Nanobody mutations against a Tetrasphaera right-handed beta helix protein

The binder covers a patch of short strands and adjoining loops on the target, a right-handed beta helix domain-containing protein from Tetrasphaera. The patch mixes positively charged side chains with small and hydrophobic ones. All structures here are predictions, and each effect comes from comparing modelled interfaces, with nothing measured.

The target sequence, possibly one domain of the protein: MMTVKNNILLHNNHNRIGVFDNTVRGGIQVAGNDSPAIRLRNNTVGHNMALRNNDVKIAFVAKNNTIGGQGQCFGNDIAPTGSGNTAGGGLTGQCTNLD

The starting nanobody: EVQLVESGGGLVQPGGSLRLSCAASGSNVIFDIMAWYRQAPGKGRELVAGIADEGSTNYADSVKGRFTISRDNAKNTLYLQMNSLRPEDTAVYYCAFYDKDPWGLKDKKYWGQGTLVTVSS

The two are predicted to dock like this:
Amino acid sequence: MMTVKNNILLHNNHNRIGVFDNTVRGGIQVAGNDSPAIRLRNNTVGHNMALRNNDVKIAFVAKNNTIGGQGQCFGNDIAPTGSGNTAGGGLTGQCTNLD
Amino acid sequence: EVQLVESGGGLVQPGGSLRLSCAASGSNVIFDIMAWYRQAPGKGRELVAGIADEGSTNYADSVKGRFTISRDNAKNTLYLQMNSLRPEDTAVYYCAFYDKDPWGLKDKKYWGQGTLVTVSS
Repeated sequence: MMTVKNNILLHNNHNRIGVFDNTVRGGIQVAGNDSPAIRLRNNTVGHNMALRNNDVKIAFVAKNNTIGGQGQCFGNDIAPTGSGNTAGGGLTGQCTNLD
Repeated sequence: EVQLVESGGGLVQPGGSLRLSCAASGSNVIFDIMAWYRQAPGKGRELVAGIADEGSTNYADSVKGRFTISRDNAKNTLYLQMNSLRPEDTAVYYCAFYDKDPWGLKDKKYWGQGTLVTVSS
């Protein structure tokens, strides 16, 4: 349930996380979560999309996100899977397979 | 009301195989994530394997290569094929299902009652 936002910050969550169909002027930060699933699809992000230090148990997916800055994936228990992600500043860390 | 019923547990010798099933009854609910957990005596409950609606799977390191998770969405049934069983796999195995609504007002998780697996000579 997302449209246009300044930033999306998701930290220390324990439930499933879905970030779908957002336009974010700033960045997306998904960090320090202990979650059965984290899914990010069809987002347009002005700055960085950072997926850091998440303990994701079952499904970690990033698809079709357009990132103005960097896609940063570090310290996650499993790497996200997916395709169709673009980042003006590059996909780094565990994100390098998501293009 | 959703009820989950596990079956297929039992006593098996080391190296043997078992197939666990978990069926949801009396429900029109569509499920997102289905998972098996286990709890050995004196230990906490741990994730064994999970499978998401889009097909993503994950396995505990201790069971990789030996256990295979699968689901039948038409029957709302979850399976765990357990091969090359070891005494350390002895535990009560629980299924857990999450409803399809990860965005929704309800992030609802359902648990089964458990089925005992004993691996012993």

Numbering is sequential along each chain, with no antibody scheme. Initially, the binder's D32, E54, D99 and D107 form salt bridges with the target's R16, R39 or both, while the binder's I33 and Y98 lie against the target's R16 and P36. Mutations are always in the binder, and each variant is compared with the parent sequence, meaning the best design so far.

I33→K + G50→F is a far poorer predicted binder. In the parent, I33 of CDR1 rests against the target's R16, P36 and I58, and G50 of CDR2 grazes that same isoleucine. The variant has no reliable pose. Lysine brings positive charge near an arginine and phenylalanine adds considerable bulk, so either could be responsible.

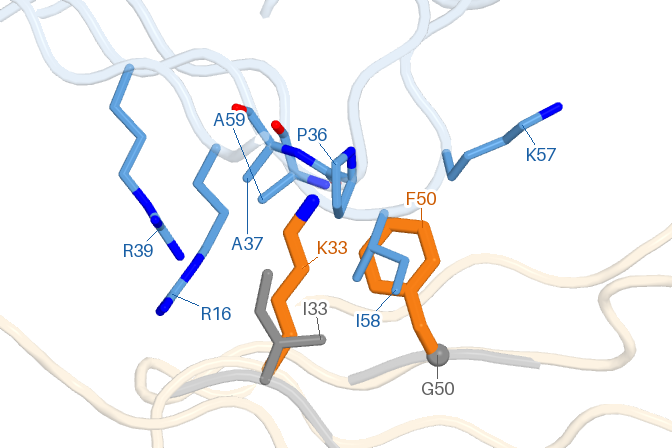
I33→K + G50→F near the target's R16, P36 and I58, with old side chains gray, new ones orange and target residues blue. Dashes in these pictures mark polar contacts in a single prediction; the description keeps to bonds found in a majority of the models.

P102→D + K106→R leaves computed binding about the same. Neither CDR3 position has a persistent contact in the parent. D102 gains a backbone hydrogen bond to the target's R16, and the binder's W103 settles against the target's R16 and I17, while R106 stays unengaged. These additions bring no clear benefit.

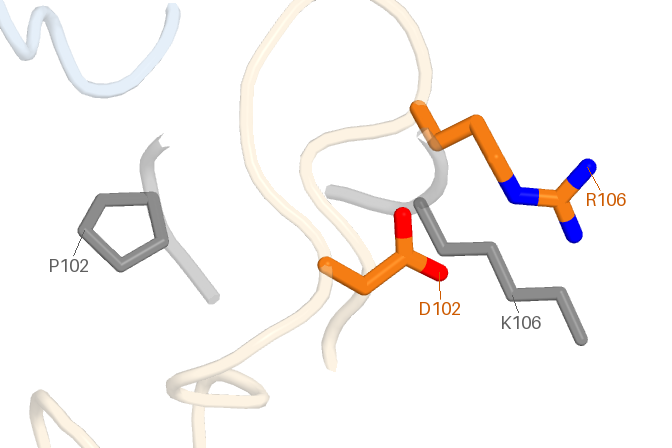
P102→D + K106→R, with no target residue close enough to draw.

With N58→D, computed binding goes down sharply. This CDR2 asparagine lies against the target's K57 and hydrogen bonds to its backbone, whereas the aspartate variant cannot be placed with confidence. An acid beside a lysine sounds attractive, but a carboxylate may be poorly accommodated so near the backbone and the target's hydrophobic I58.

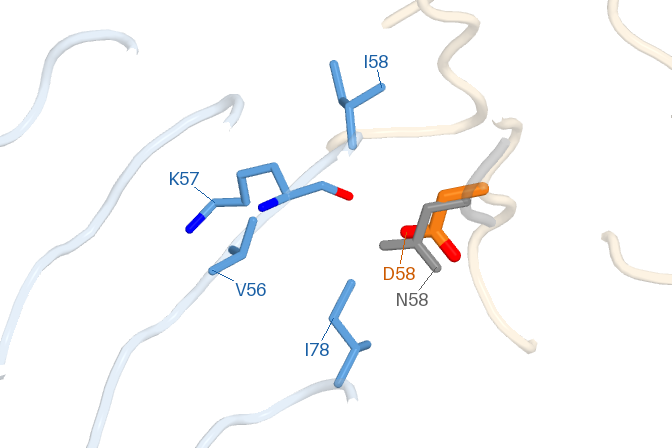
N58→D beside the target's V56, K57 and I58.

D32→I gives a large predicted loss. The CDR1 aspartate bridges the target's R16 and R39, and the model finds no convincing pose without it. Isoleucine can pair with neither arginine, which suggests that this negative charge anchors the interface.

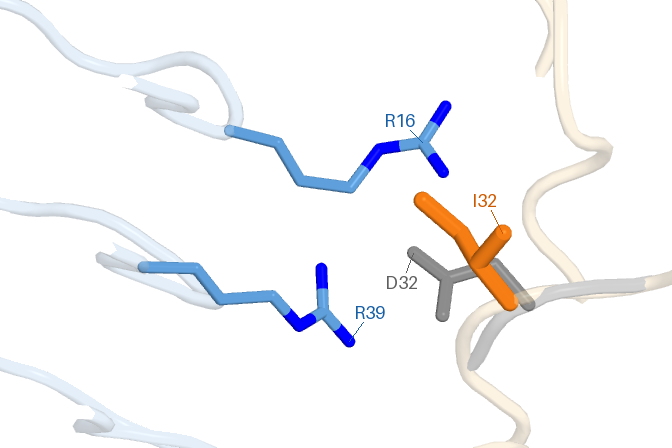
D32→I with the target's R16 and R39.

N58→D + D107→Y is predicted to destabilize the complex severely. The parent's D107, in CDR3, touches the target's N15 and forms a salt bridge with its R16, which tyrosine cannot do. No dependable pose emerges, but N58→D does that alone, so the tyrosine's own effect is unknown.

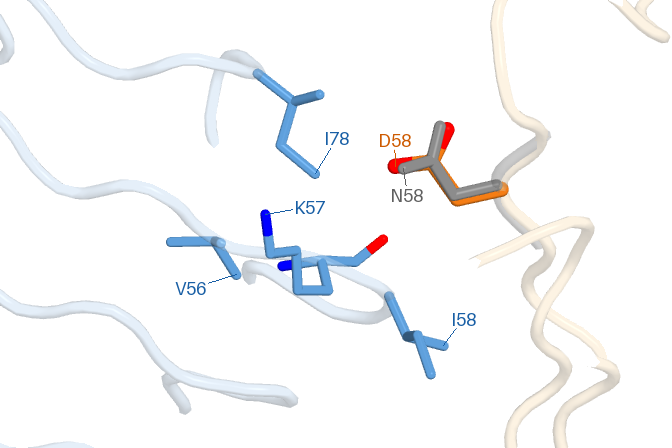
The N58→D mutation of this pair, near the target's K57 and I58.

I33→H + Y98→D is computed to be strongly unfavorable. Both original side chains, in CDR1 and CDR3 respectively, cover the target's R16 and P36. The variant's placement is uncertain. Making both more polar probably removes useful nonpolar packing, though their shares cannot be separated.

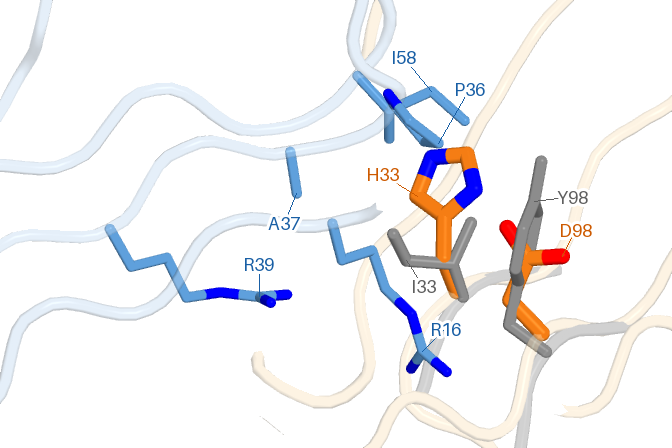
I33→H + Y98→D around the target's R16, P36 and I58.

I51→V makes no real difference to predicted binding. This CDR2 residue only brushes the target's I58 before and after, so trimming one carbon has little to disturb.

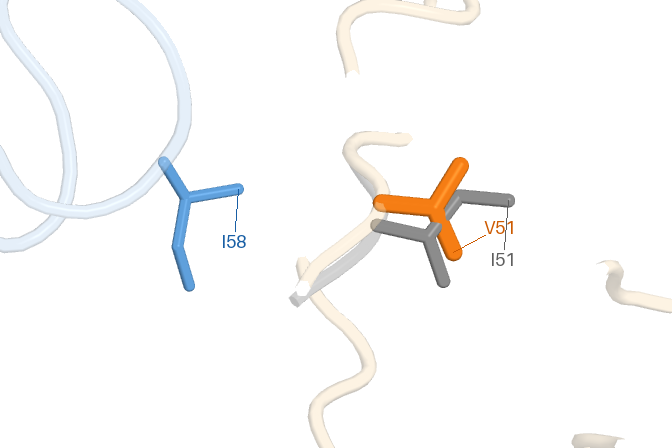
I51→V near the target's I58.

Computed binding drops steeply with I33→G. Glycine removes the side chain that fits among the target's R16, P36 and I58, and the pose is no longer well defined. As a single mutation, it supports the idea that this spot needs hydrophobic filling, although extra loop flexibility could also contribute.

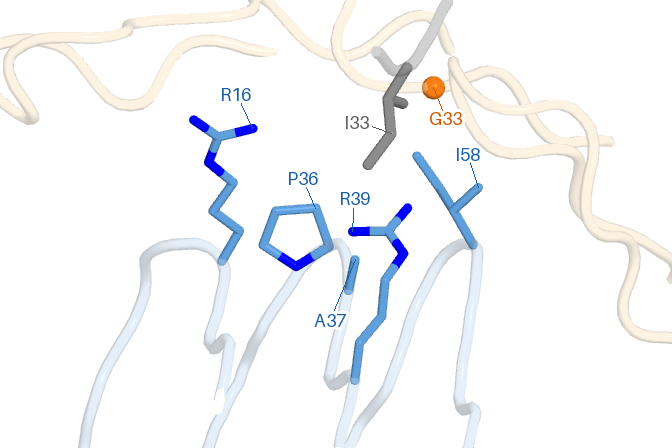
I33→G among the target's R16, P36, A37 and I58.

E54→N + D107→S brings a large predicted loss. The parent's E54, in CDR2, pairs with the target's R39, and its D107 pairs with the target's R16. The replacements are polar but neutral, and no trustworthy pose results. Losing charge complementarity is the likely cause, with neither mutation isolated.

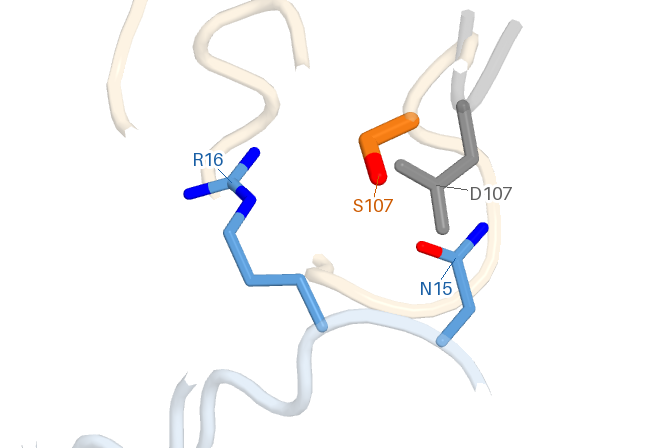
The D107→S mutation of this pair, beside the target's N15 and R16.

N58→G is a better predicted binder and becomes the parent sequence. Glycine gives up the hydrogen bond to the backbone of the target's K57 and only lightly touches its K57 and I58. The contacts alone do not explain the gain. Taken with the aspartate result, it suggests that having no side chain here is easier than accommodating a polar or charged one.

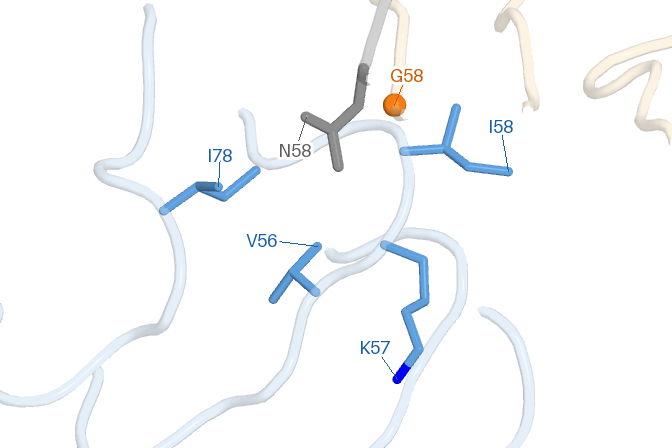
N58→G next to the target's V56, K57 and I58.

I33→L is essentially neutral for computed binding, so the parent keeps isoleucine. Leucine preserves the packing against the target's R16, P36 and I58 and also reaches its A37. Either branched hydrophobic side chain seems able to fill this space.

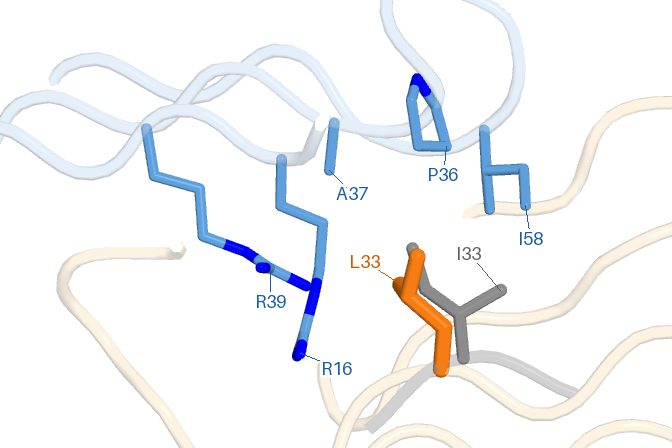
I33→L among the target's R16, P36, A37 and I58.

D32→S + D99→E makes a much poorer predicted binder. Serine cannot keep the salt bridges to the target's R16 and R39, while glutamate lengthens a CDR3 residue whose backbone hydrogen bonds to that R16. The model has no firm pose for the variant. This agrees with the earlier loss of D32, but D99→E cannot be judged separately.

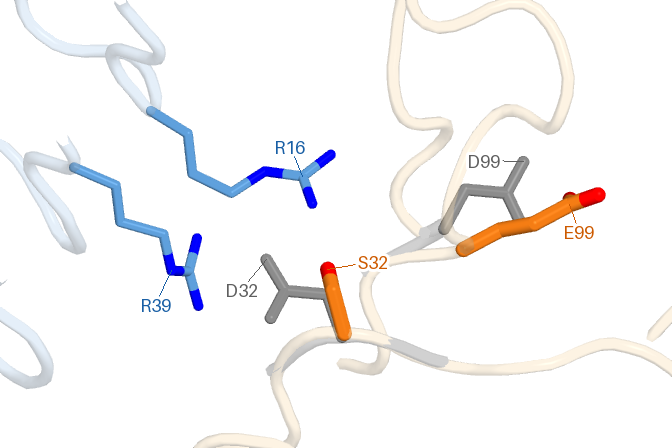
D32→S + D99→E with the target's R16 and R39.

After S56→I, computed binding holds roughly level. Serine and isoleucine both lie against the target's A59 from CDR2. Elsewhere, the binder's D99 regains a salt bridge to the target's R16 and the binder's W103 meets the target's V19, without a net advantage.

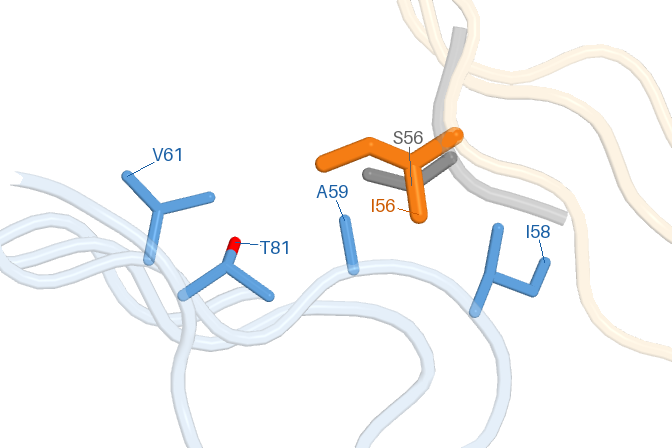
S56→I near the target's A59 and V61.

E54→Y is computed to be unfavorable. Glutamate lies along the target's R39 and pairs with its charge, whereas tyrosine makes no lasting contact. The binder's I33 also loses the target's P36, and a salt bridge from the binder's D99 to the target's R16 does not compensate. The acid appears useful, though the loss is smaller than with D32→I.

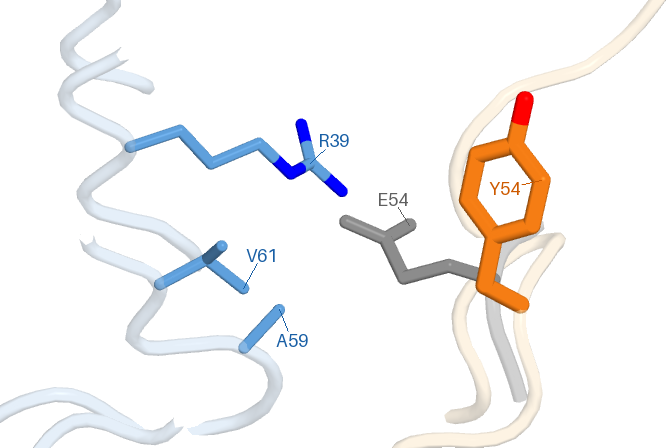
E54→Y near the target's R39, A59 and V61.

P102→H + L105→P yields a predicted gain, and both mutations enter the parent sequence. Position 102 trades a faint contact with the target's F20 for a faint one with its R16. Position 105, previously unengaged, now makes a backbone hydrogen bond to the target's N15, and the binder's D107 packs against the target's R16. Relocating the proline may reshape CDR3 helpfully, but the credit belongs to the pair.

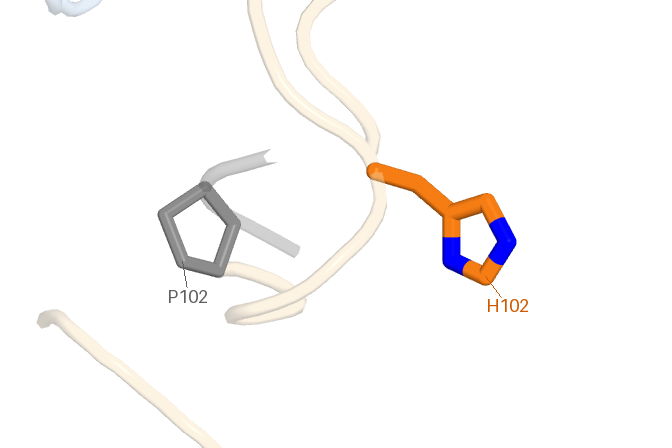
The P102→H mutation of this pair, with no target residue close enough to draw.

I33→L + K100→R is predicted to stabilize the complex, and both are carried forward. Leucine again adds the target's A37 to the existing packing, while CDR3 position 100 only skims the target's R16 as either lysine or arginine. Since I33→L was neutral on an earlier parent, the gain could reflect the arginine, the altered CDR3 or the combination. The contacts do not settle it.

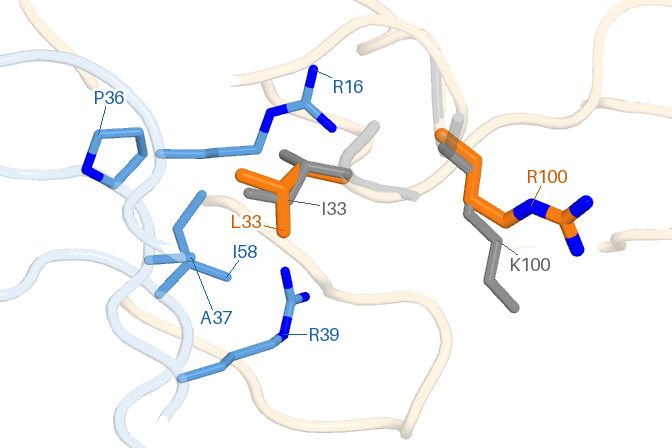
I33→L + K100→R around the target's R16, P36, A37 and I58.

S56→I, made on this newer parent, produces no appreciable predicted change. The contact with the target's A59 persists, and the binder's framework residue L47 picks up the target's I58. Extra hydrophobic bulk again seems tolerated but unrewarded, and serine stays.

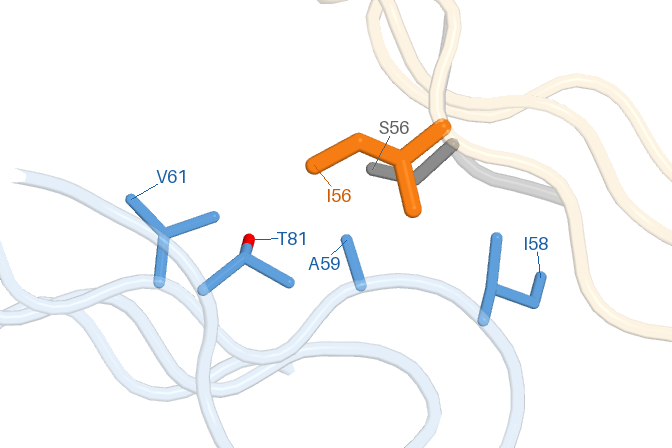
S56→I beside the target's I58, A59 and V61.

With I30→T, computed binding goes down. Neither residue holds a steady contact from this CDR1 position, and the only noted change is the binder's W103 gaining the target's R16. That leaves the loss unexplained, although an indirect effect on loop shape is possible.

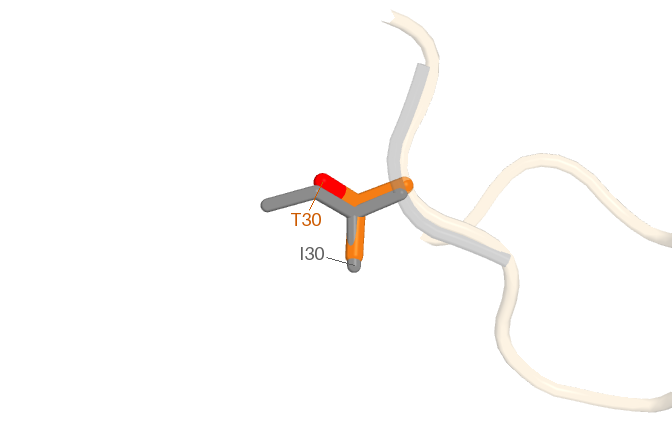
I30→T, with no target residue close enough to draw.

The best design overall carries I33→L + N58→G + K100→R + P102→H + L105→P. It is a far better predicted binder than the starting nanobody, with a confidently modelled interface.

Its sequence: EVQLVESGGGLVQPGGSLRLSCAASGSNVIFDLMAWYRQAPGKGRELVAGIADEGSTGYADSVKGRFTISRDNAKNTLYLQMNSLRPEDTAVYYCAFYDRDHWGPKDKKYWGQGTLVTVSS

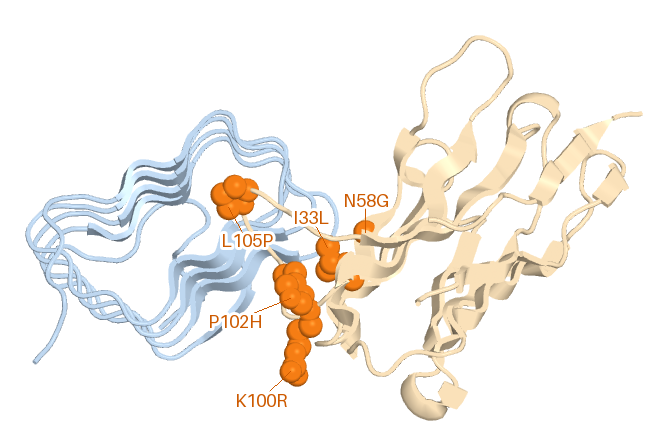
The whole final complex, with the target pale blue, the binder pale orange and side chains that differ from the start as orange spheres.

The predictions favor a binder that surrounds the target's arginines with acids. In the final model, the binder's D32 bridges the target's R16 and R39, E54 pairs with the target's R39 and R41, and D107 engages the target's N15 and R16. Single mutations support keeping the acids at 32 and 54. The case for D107 rests on its contacts and on double mutants.

Beside those charges, the models favor leucine or isoleucine at binder position 33, against the target's R16, P36 and I58, and glycine at binder position 58, facing the target's K57 loop. CDR3 completes the interface: Y98 lies against the target's R16, W103 covers the target's G18 and F20, and the backbone hydrogen bonds to the target's R16 through D99 and to its N15 through G104 and P105. H102 with P105, and R100 with L33, are supported only as pairs.

The binder changes to avoid, according to these predictions, are removing the acids that face the arginines, emptying position 33, placing aspartate at 58 and putting threonine at 30. Lysine and histidine at 33 are also suspect, though each appears only alongside another mutation. Positions 51 and 56 tolerate the hydrophobic swaps tried, with no computed benefit.